Antibody substitutions against a DUF5675 domain-containing protein from Orenia

The surface that the binder covers on this Orenia DUF5675 domain-containing protein is largely polar. Short helices supply several acidic side chains, a loop presents a tyrosine, and neighbouring strands add a tryptophan and a lysine. The binder is an antibody Fv, made of a VH and a VL chain. All structures and binding effects described here come from computational prediction, and none from experiment.

Target sequence: MNEIRVIRKEESEESILGEIYVDGEKVGYTLERTWKNNLPNESCIPPGEYKAFIKKKETSRWSYDVIQLEDVFKRTAIQIHVGNYPDDTQGCILVGKGKGKDAVWSSRDAFEELMSKIDSEELKVIVEYDNKKKRG

Starting design: VH: QVQLVQSGAEVKKPGASVKVSCKASGYTFTDYYMHWVRQAPGQGLEWMGEIKPKNDRTNYNEKFKSRVTMTRDTSTSTVYMELSSLRSEDTAVYYCARRSESDAFDLWGQGTTVTVSS VL: DIQMTQSPSSLSASVGDRVTITCRASQGIYSSLAWYQQKPGKAPKLLIYSASRLETGVPSRFSGSGSGTDFTFTISSLQPEDIATYYCQQYLGLPFTFGQGTKLEIK

Predicted complex (target, then binder):
Amino acid sequence: MNEIRVIRKEESEESILGEIYVDGEKVGYTLERTWKNNLPNESCIPPGEYKAFIKKKETSRWSYDVIQLEDVFKRTAIQIHVGNYPDDTQGCILVGKGKGKDAVWSSRDAFEELMSKIDSEELKVIVEYDNKKKRG
Amino acid sequence: QVQLVQSGAEVKKPGASVKVSCKASGYTFTDYYMHWVRQAPGQGLEWMGEIKPKNDRTNYNEKFKSRVTMTRDTSTSTVYMELSSLRSEDTAVYYCARRSESDAFDLWGQGTTVTVSS
Amino acid sequence: DIQMTQSPSSLSASVGDRVTITCRASQGIYSSLAWYQQKPGKAPKLLIYSASRLETGVPSRFSGSGSGTDFTFTISSLQPEDIATYYCQQYLGLPFTFGQGTKLEIK
């Protein structure tokens, strides 16, 4: 089982920037929307541990395989996928090799690296806050 | 066929505005960011900004932010770039460019020459 | 802003020569670099993305390498139709920025 860990580091009015690890190895950065009471299409998801799986491109709207989280409280189709800004997602987790103000960059390269480190049919995605990073 | 077709050449006086159009065809217009890049005579390429056609979100290079406006019309698959308060140094070829999933510009319009002279 | 510096600014070579152009970023950009060819009077054309990946339909004589701050673009055997100005471009962050260009001429 591979473990993906998303650590939320910095929050602005528009986004949460974080870091993403696979089995303890840093892959890059993450971008999520801010917390809006778990509202569908508006909010990031609750922190926690989630079972996840590879959703094949043949059964999804994406042209590539994505990581989908299971059993996210009151949410559906929460995925890790490619994108740059908060409005490229409706509550999913975006990845990048670079970060900027409310943005991640080189998202495809980061996602491909992330996928290359997954060698198990079962995945766990852990989403948590960095206890020393509380910025408004 | 997949292409970006831009509006024709423009001649303007200093202080005027210009609005250049870029019509996309052959692909799903709302799936890709559209960018504008300009090239002054004998000079290199300069990124001006981007627009997300799906929701009108824009990001502009700070150099142009006070004078540039990018818009789109999803019913005609067209983006627009308007540059106001034109100066002679705004004389350039203006390109629209599609940003691919790899973040590089894989499709370019033919360019629109804007000449600013008194 | 991430500044991109190309070298040389111009160069002249014979058909069949190996041509090398370099691009340096003012800070690390991983592999977030593209190379474009611009023929006189034409729009730029993407040749290489992710520093080393060849765009579909681009001849295999073109290649790219490097990561971090130092990047190289190579034409393994120069052809007459390769007369152009070549640009590198970083896409790690906004504003996206281009190198100053390298004008390539055939002797």

Numbering runs sequentially along each chain, not by an antibody scheme. Binder residues carry the prefix VH or VL, and unprefixed residues belong to the target.

At the start, VH Y33, VH E50, VH K52, VH N55, VH R57 and VH N59 surround Y85, D87 and D88, while CDR-H3 reaches S63, N84 and R108. VL covers K97, G98, W105, S106, D109 and E112. Each mutant is made from, and compared with, the working design, meaning the best one so far.

Mutant 1. VL G93P is predicted to be severely damaging. The CDR-L3 glycine only grazes W105, but its neighbours VL L92 and VL L94 pack against G98 and W105. With proline, no reliable pose emerges. Proline restricts the backbone and removes its amide hydrogen, so it may distort the loop that places those neighbours. The glycine stays.

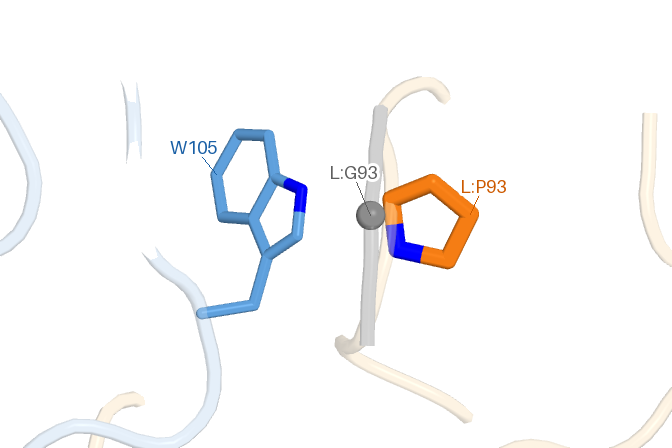
VL G93P beside W105, with the old side chain in gray, the new one in orange and the target in blue. The close-ups each come from a single predicted structure, whose polar contacts are dashed; the description keeps to bonds found in a majority of the models.

Mutant 2. VH N55F gives a better predicted binder and becomes the working design. In CDR-H2, a hydrogen bond from asparagine to D87 gives way to packing by the phenylalanine ring. VH K52 loses its salt bridge and backbone hydrogen bond to D87, while VH D103 gains packing against S106. The added packing may outweigh the lost polar contacts, though the gain need not arise at the ring itself.

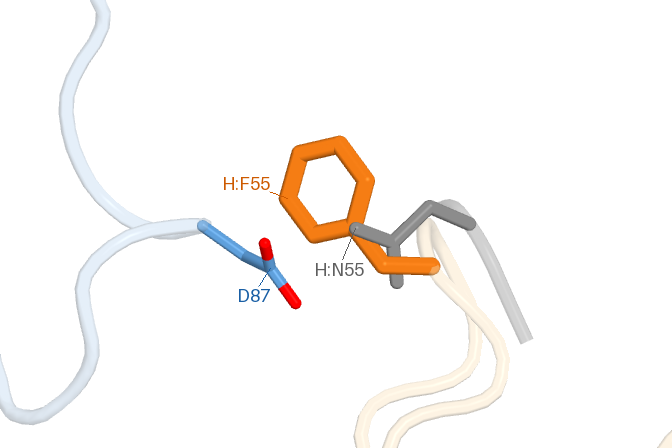
VH N55F beside D87.

Mutant 3. VL Y30L makes a far poorer predicted binder and is dropped. The CDR-L1 tyrosine lies against K97, whereas the leucine mutant cannot be placed with confidence. Lysine has a hydrocarbon stem and a charged tip, and may favor a partner with some polar character, which leucine lacks.

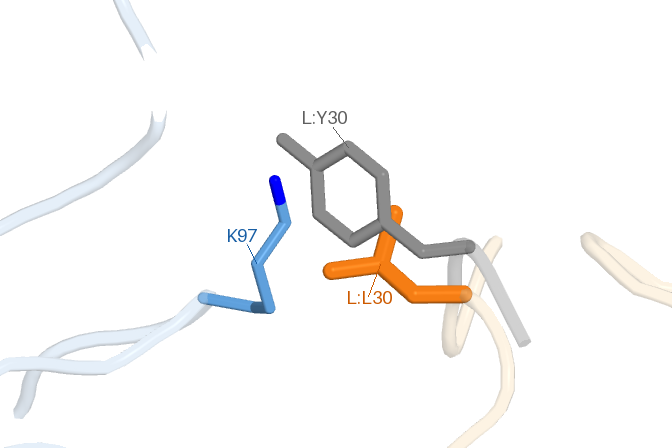
VL Y30L beside K97.

Mutant 4. VL S31G is predicted to be damaging, so the serine is retained. Both residues make only marginal contact with D109, but the mutant loses the packing of VH D103 against S106. Glycine might loosen CDR-L1, although the local contacts do not explain the result.

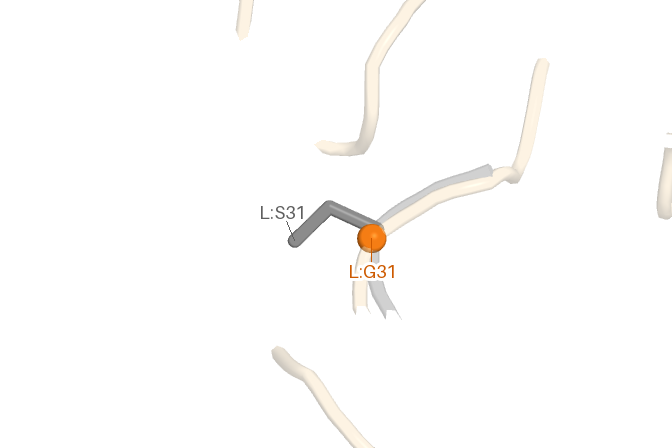
VL S31G, with no target residue near enough to be drawn.

Mutant 5. With VH R99S, the predicted binder is poorer, and the working design stands. The CDR-H3 arginine hydrogen-bonds to N84, while serine holds no lasting target contact. The VH S102 backbone picks up N84, and VH E101 leaves S63 to pack on V82, close to the like charge of D88. VH Y33 also loses packing on D88, and VH R57 loses a salt bridge it had formed with E14. The arginine probably helps organize this acidic region, beyond making its own bond.

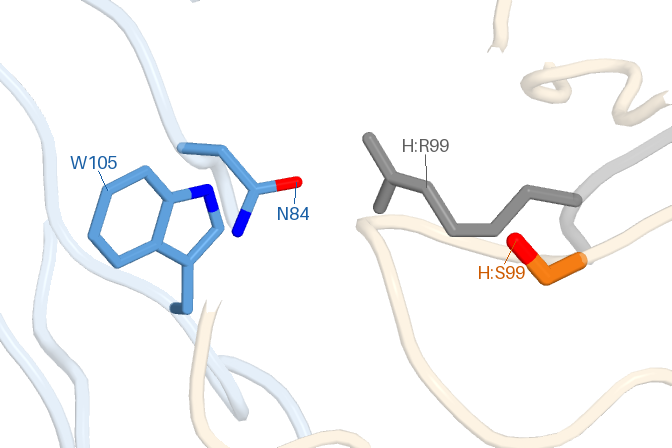
VH R99S with N84 and W105.

Mutant 6. VH S102N is predicted to be advantageous and is carried forward. Serine and asparagine alike just brush R108, so the contacts leave the gain unexplained. An effect on the shape of CDR-H3 is one possibility.

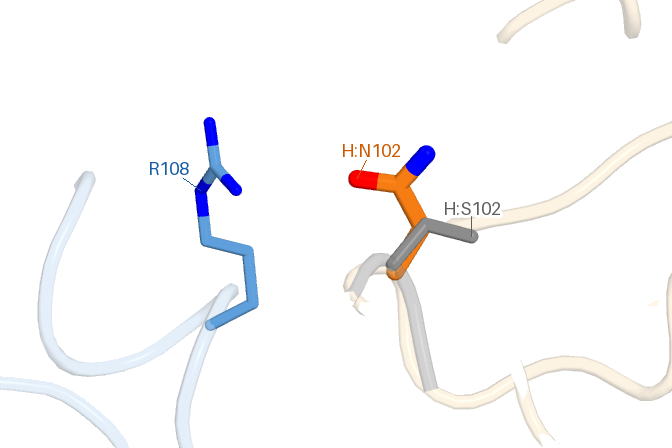
VH S102N beside R108.

Mutant 7. Together, VH R57Q and VL L92Y are predicted to be severely damaging, and neither is kept. The arginine forms salt bridges with E14 and D87 and packs on Y85, while the leucine rests on K97 and G98. The double mutant has no dependable pose. Glutamine removes a complementary charge and tyrosine adds bulk, but their effects cannot be separated here.

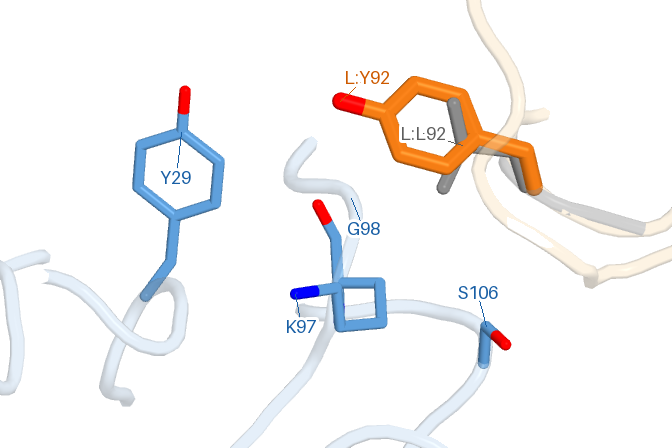
VL L92Y laid onto the earlier design's pose, with the target's Y29, K97, G98 and S106.

Mutant 8. VH N102D yields a much poorer predicted binder, so asparagine remains. Aspartate might seem a natural partner for R108, which the asparagine skims, yet the model finds no convincing complex. The substitution puts a third consecutive acid between VH E101 and VH D103, facing an already acidic surface. Repulsion is a plausible cause.

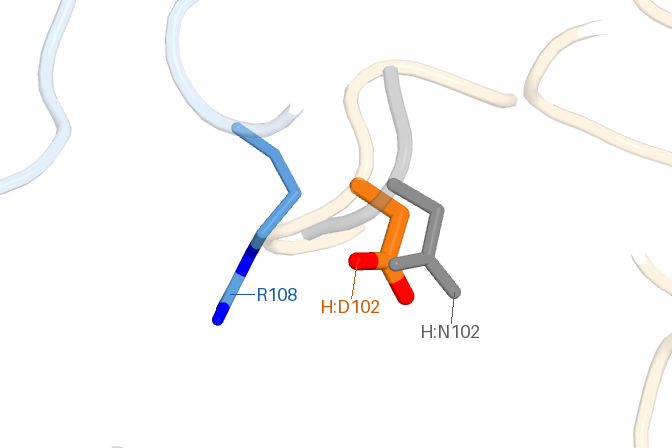
VH N102D beside R108.

Mutant 9. VH R57N is predicted to be highly damaging and is set aside. Arginine bridges to both E14 and D87 while lying against Y85, and with asparagine the pose becomes uncertain. This single substitution suggests that the site needs length, positive charge or both, which also fits mutant 7.

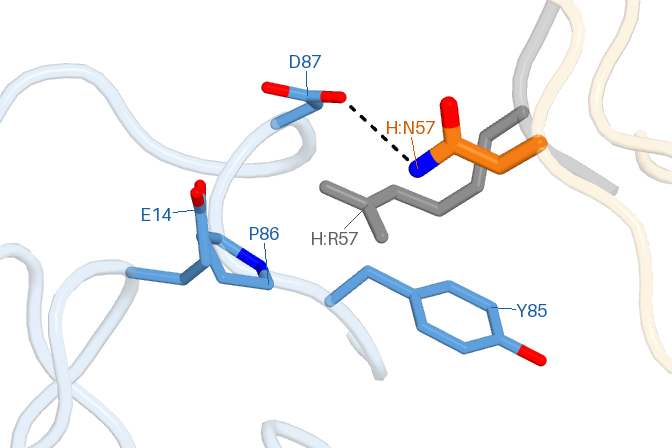
VH R57N with E14, Y85, P86 and D87.

Mutant 10. VH D103S produces a far poorer predicted binder, and the aspartate stays. In the working design it packs on S106 and hydrogen-bonds to the backbone of S107 and R108, at the start of a helix. Exposed backbone amides at such a site suit a carboxylate well. Serine, which gives no trustworthy pose, is shorter and neutral and probably cannot cap the helix in the same way.

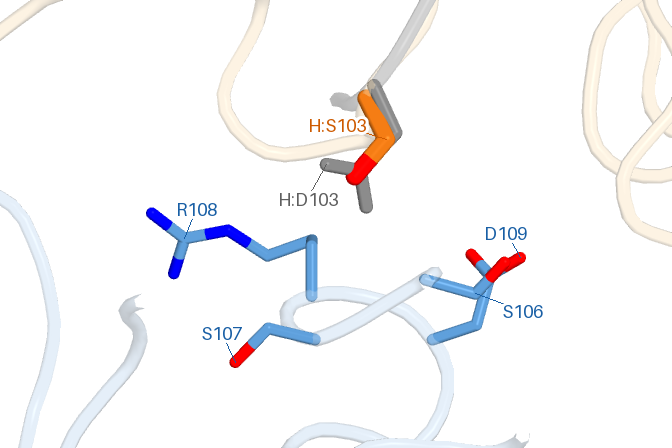
VH D103S with S106, S107, R108 and D109.

Mutant 11. Combining VH N102S with VL Y30W is predicted to be very damaging, and both are discarded. The asparagine had lightly touched R108 and the tyrosine had packed on K97, but this mutant settles into no clear pose. Since VH S102 supported a pose in earlier designs, suspicion falls mainly on the tryptophan, which may be too bulky beside K97.

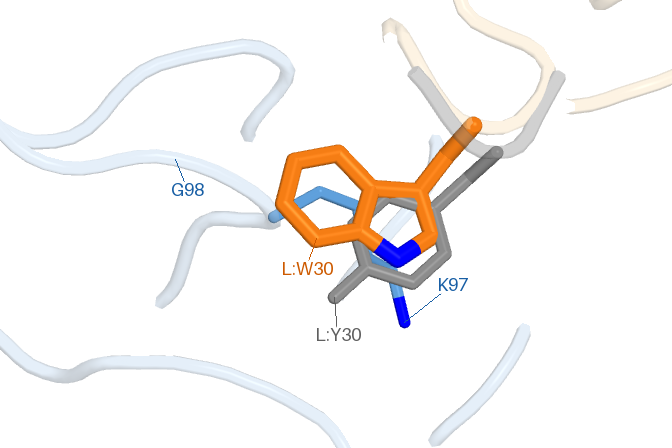
VL Y30W with K97 and G98.

Mutant 12. VL G93N is predicted to be tolerated, with no real change, so the working design keeps glycine. Where glycine grazes W105, asparagine also brushes G98 and K99, and VH N59 gains packing on Y85. There is evidently room for a side chain, which points to backbone restriction as the likelier problem with proline.

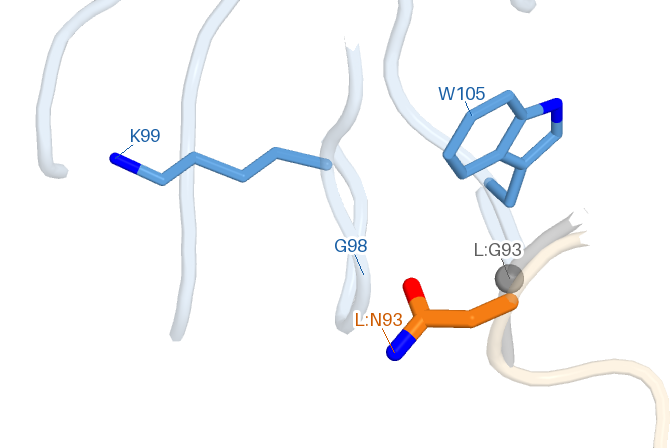
VL G93N with G98, K99 and W105.

Mutant 13. Pairing VL Y30D with VL L92I gives a better predicted binder, and both enter the working design. Aspartate preserves the tyrosine's packing on K97 and adds a salt bridge to it, despite sitting near the like charge of E113. Isoleucine keeps the leucine's contact with K97 but gives up G98. The salt bridge is an appealing explanation, but neither substitution is tested alone, so the credit belongs to the pair.

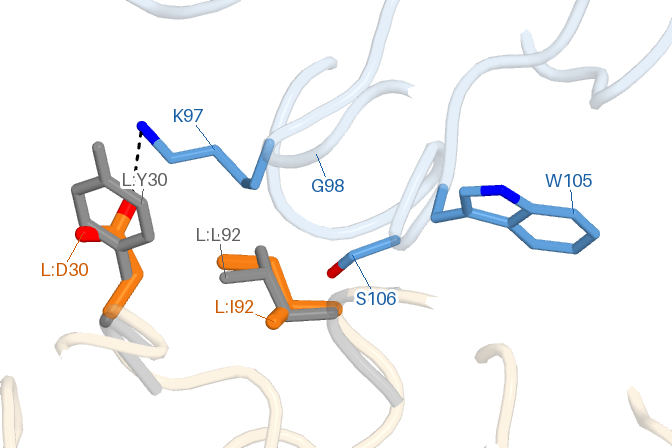
VL L92I and VL Y30D with K97, G98, W105 and S106.

Mutant 14. The reversion VH F55N is predicted to be tolerated, leaving binding about level, and phenylalanine is retained. Ring packing on D87 turns back into a hydrogen bond, VH K52 regains its bond to the D87 backbone, and VH R57 gains packing on D87. The two arrangements appear comparable in this background, so the advantage seen in mutant 2 may depend on context.

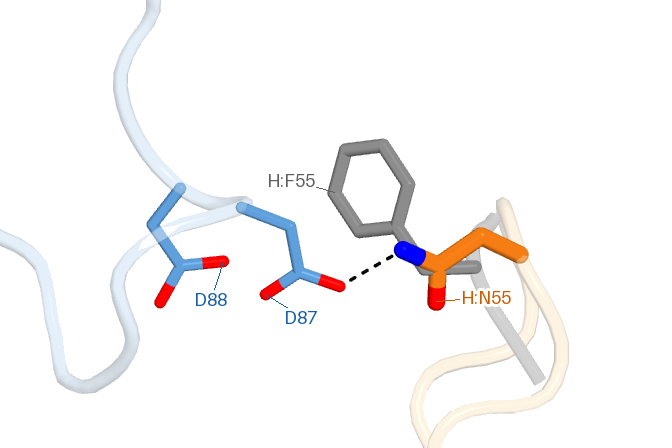
VH F55N with D87 and D88.

Mutant 15. VL Y91H is predicted to be severely damaging and is not adopted. The CDR-L3 tyrosine packs on S106 and hydrogen-bonds to D109, whereas the shorter histidine bonds only to S106. VH D103 trades its packing on S106 and its bonds to the S107 and R108 backbone for a bond to the S106 backbone. New packing of VH R99 on W105 and VL I92 on G98 does not compensate. As in mutant 10, disturbing the helix cap may be costly.

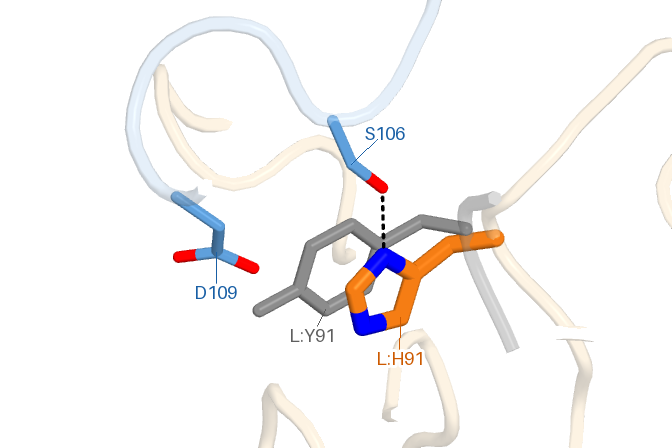
VL Y91H with S106 and D109.

The best design overall is mutant 13, which carries VH N55F, VH S102N, VL Y30D and VL L92I. It is a far better predicted binder than the starting design, and its interface is modelled with confidence.

Final design: VH: QVQLVQSGAEVKKPGASVKVSCKASGYTFTDYYMHWVRQAPGQGLEWMGEIKPKFDRTNYNEKFKSRVTMTRDTSTSTVYMELSSLRSEDTAVYYCARRSENDAFDLWGQGTTVTVSS VL: DIQMTQSPSSLSASVGDRVTITCRASQGIDSSLAWYQQKPGKAPKLLIYSASRLETGVPSRFSGSGSGTDFTFTISSLQPEDIATYYCQQYIGLPFTFGQGTKLEIK

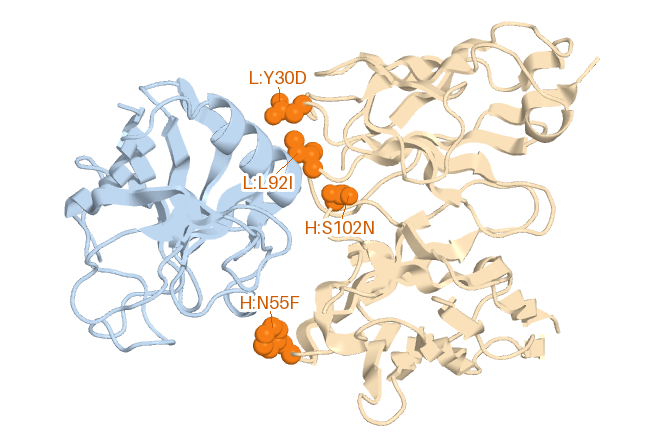
The whole final complex, with the target in pale blue, the binder in pale orange and side chains that differ from the start as orange spheres.

The predictions favor long, positive side chains facing the target's acidic side: VH R57 at E14, Y85 and D87, and VH R99 at N84. They also favor a carboxylate at VH 103 for the S107 and R108 backbone, and tyrosine at VL 91 to span S106 and D109. At K97, the preferred combination is aspartate at VL 30 with isoleucine at VL 92. Untested but persistent contacts include VH Y33, VH E50, VH K52 and VH N59 around Y85 and D88, VL L94 and VL F96 on W105, and VL R53 at E112.

Neutral asparagine does best at VH 102, while VH 55 accepts phenylalanine or asparagine and VL 93 accepts glycine or asparagine. The predictions argue against shortening either VH arginine, adding an acid at VH 102, or placing proline at VL 93, glycine at VL 31, or leucine and probably tryptophan at VL 30.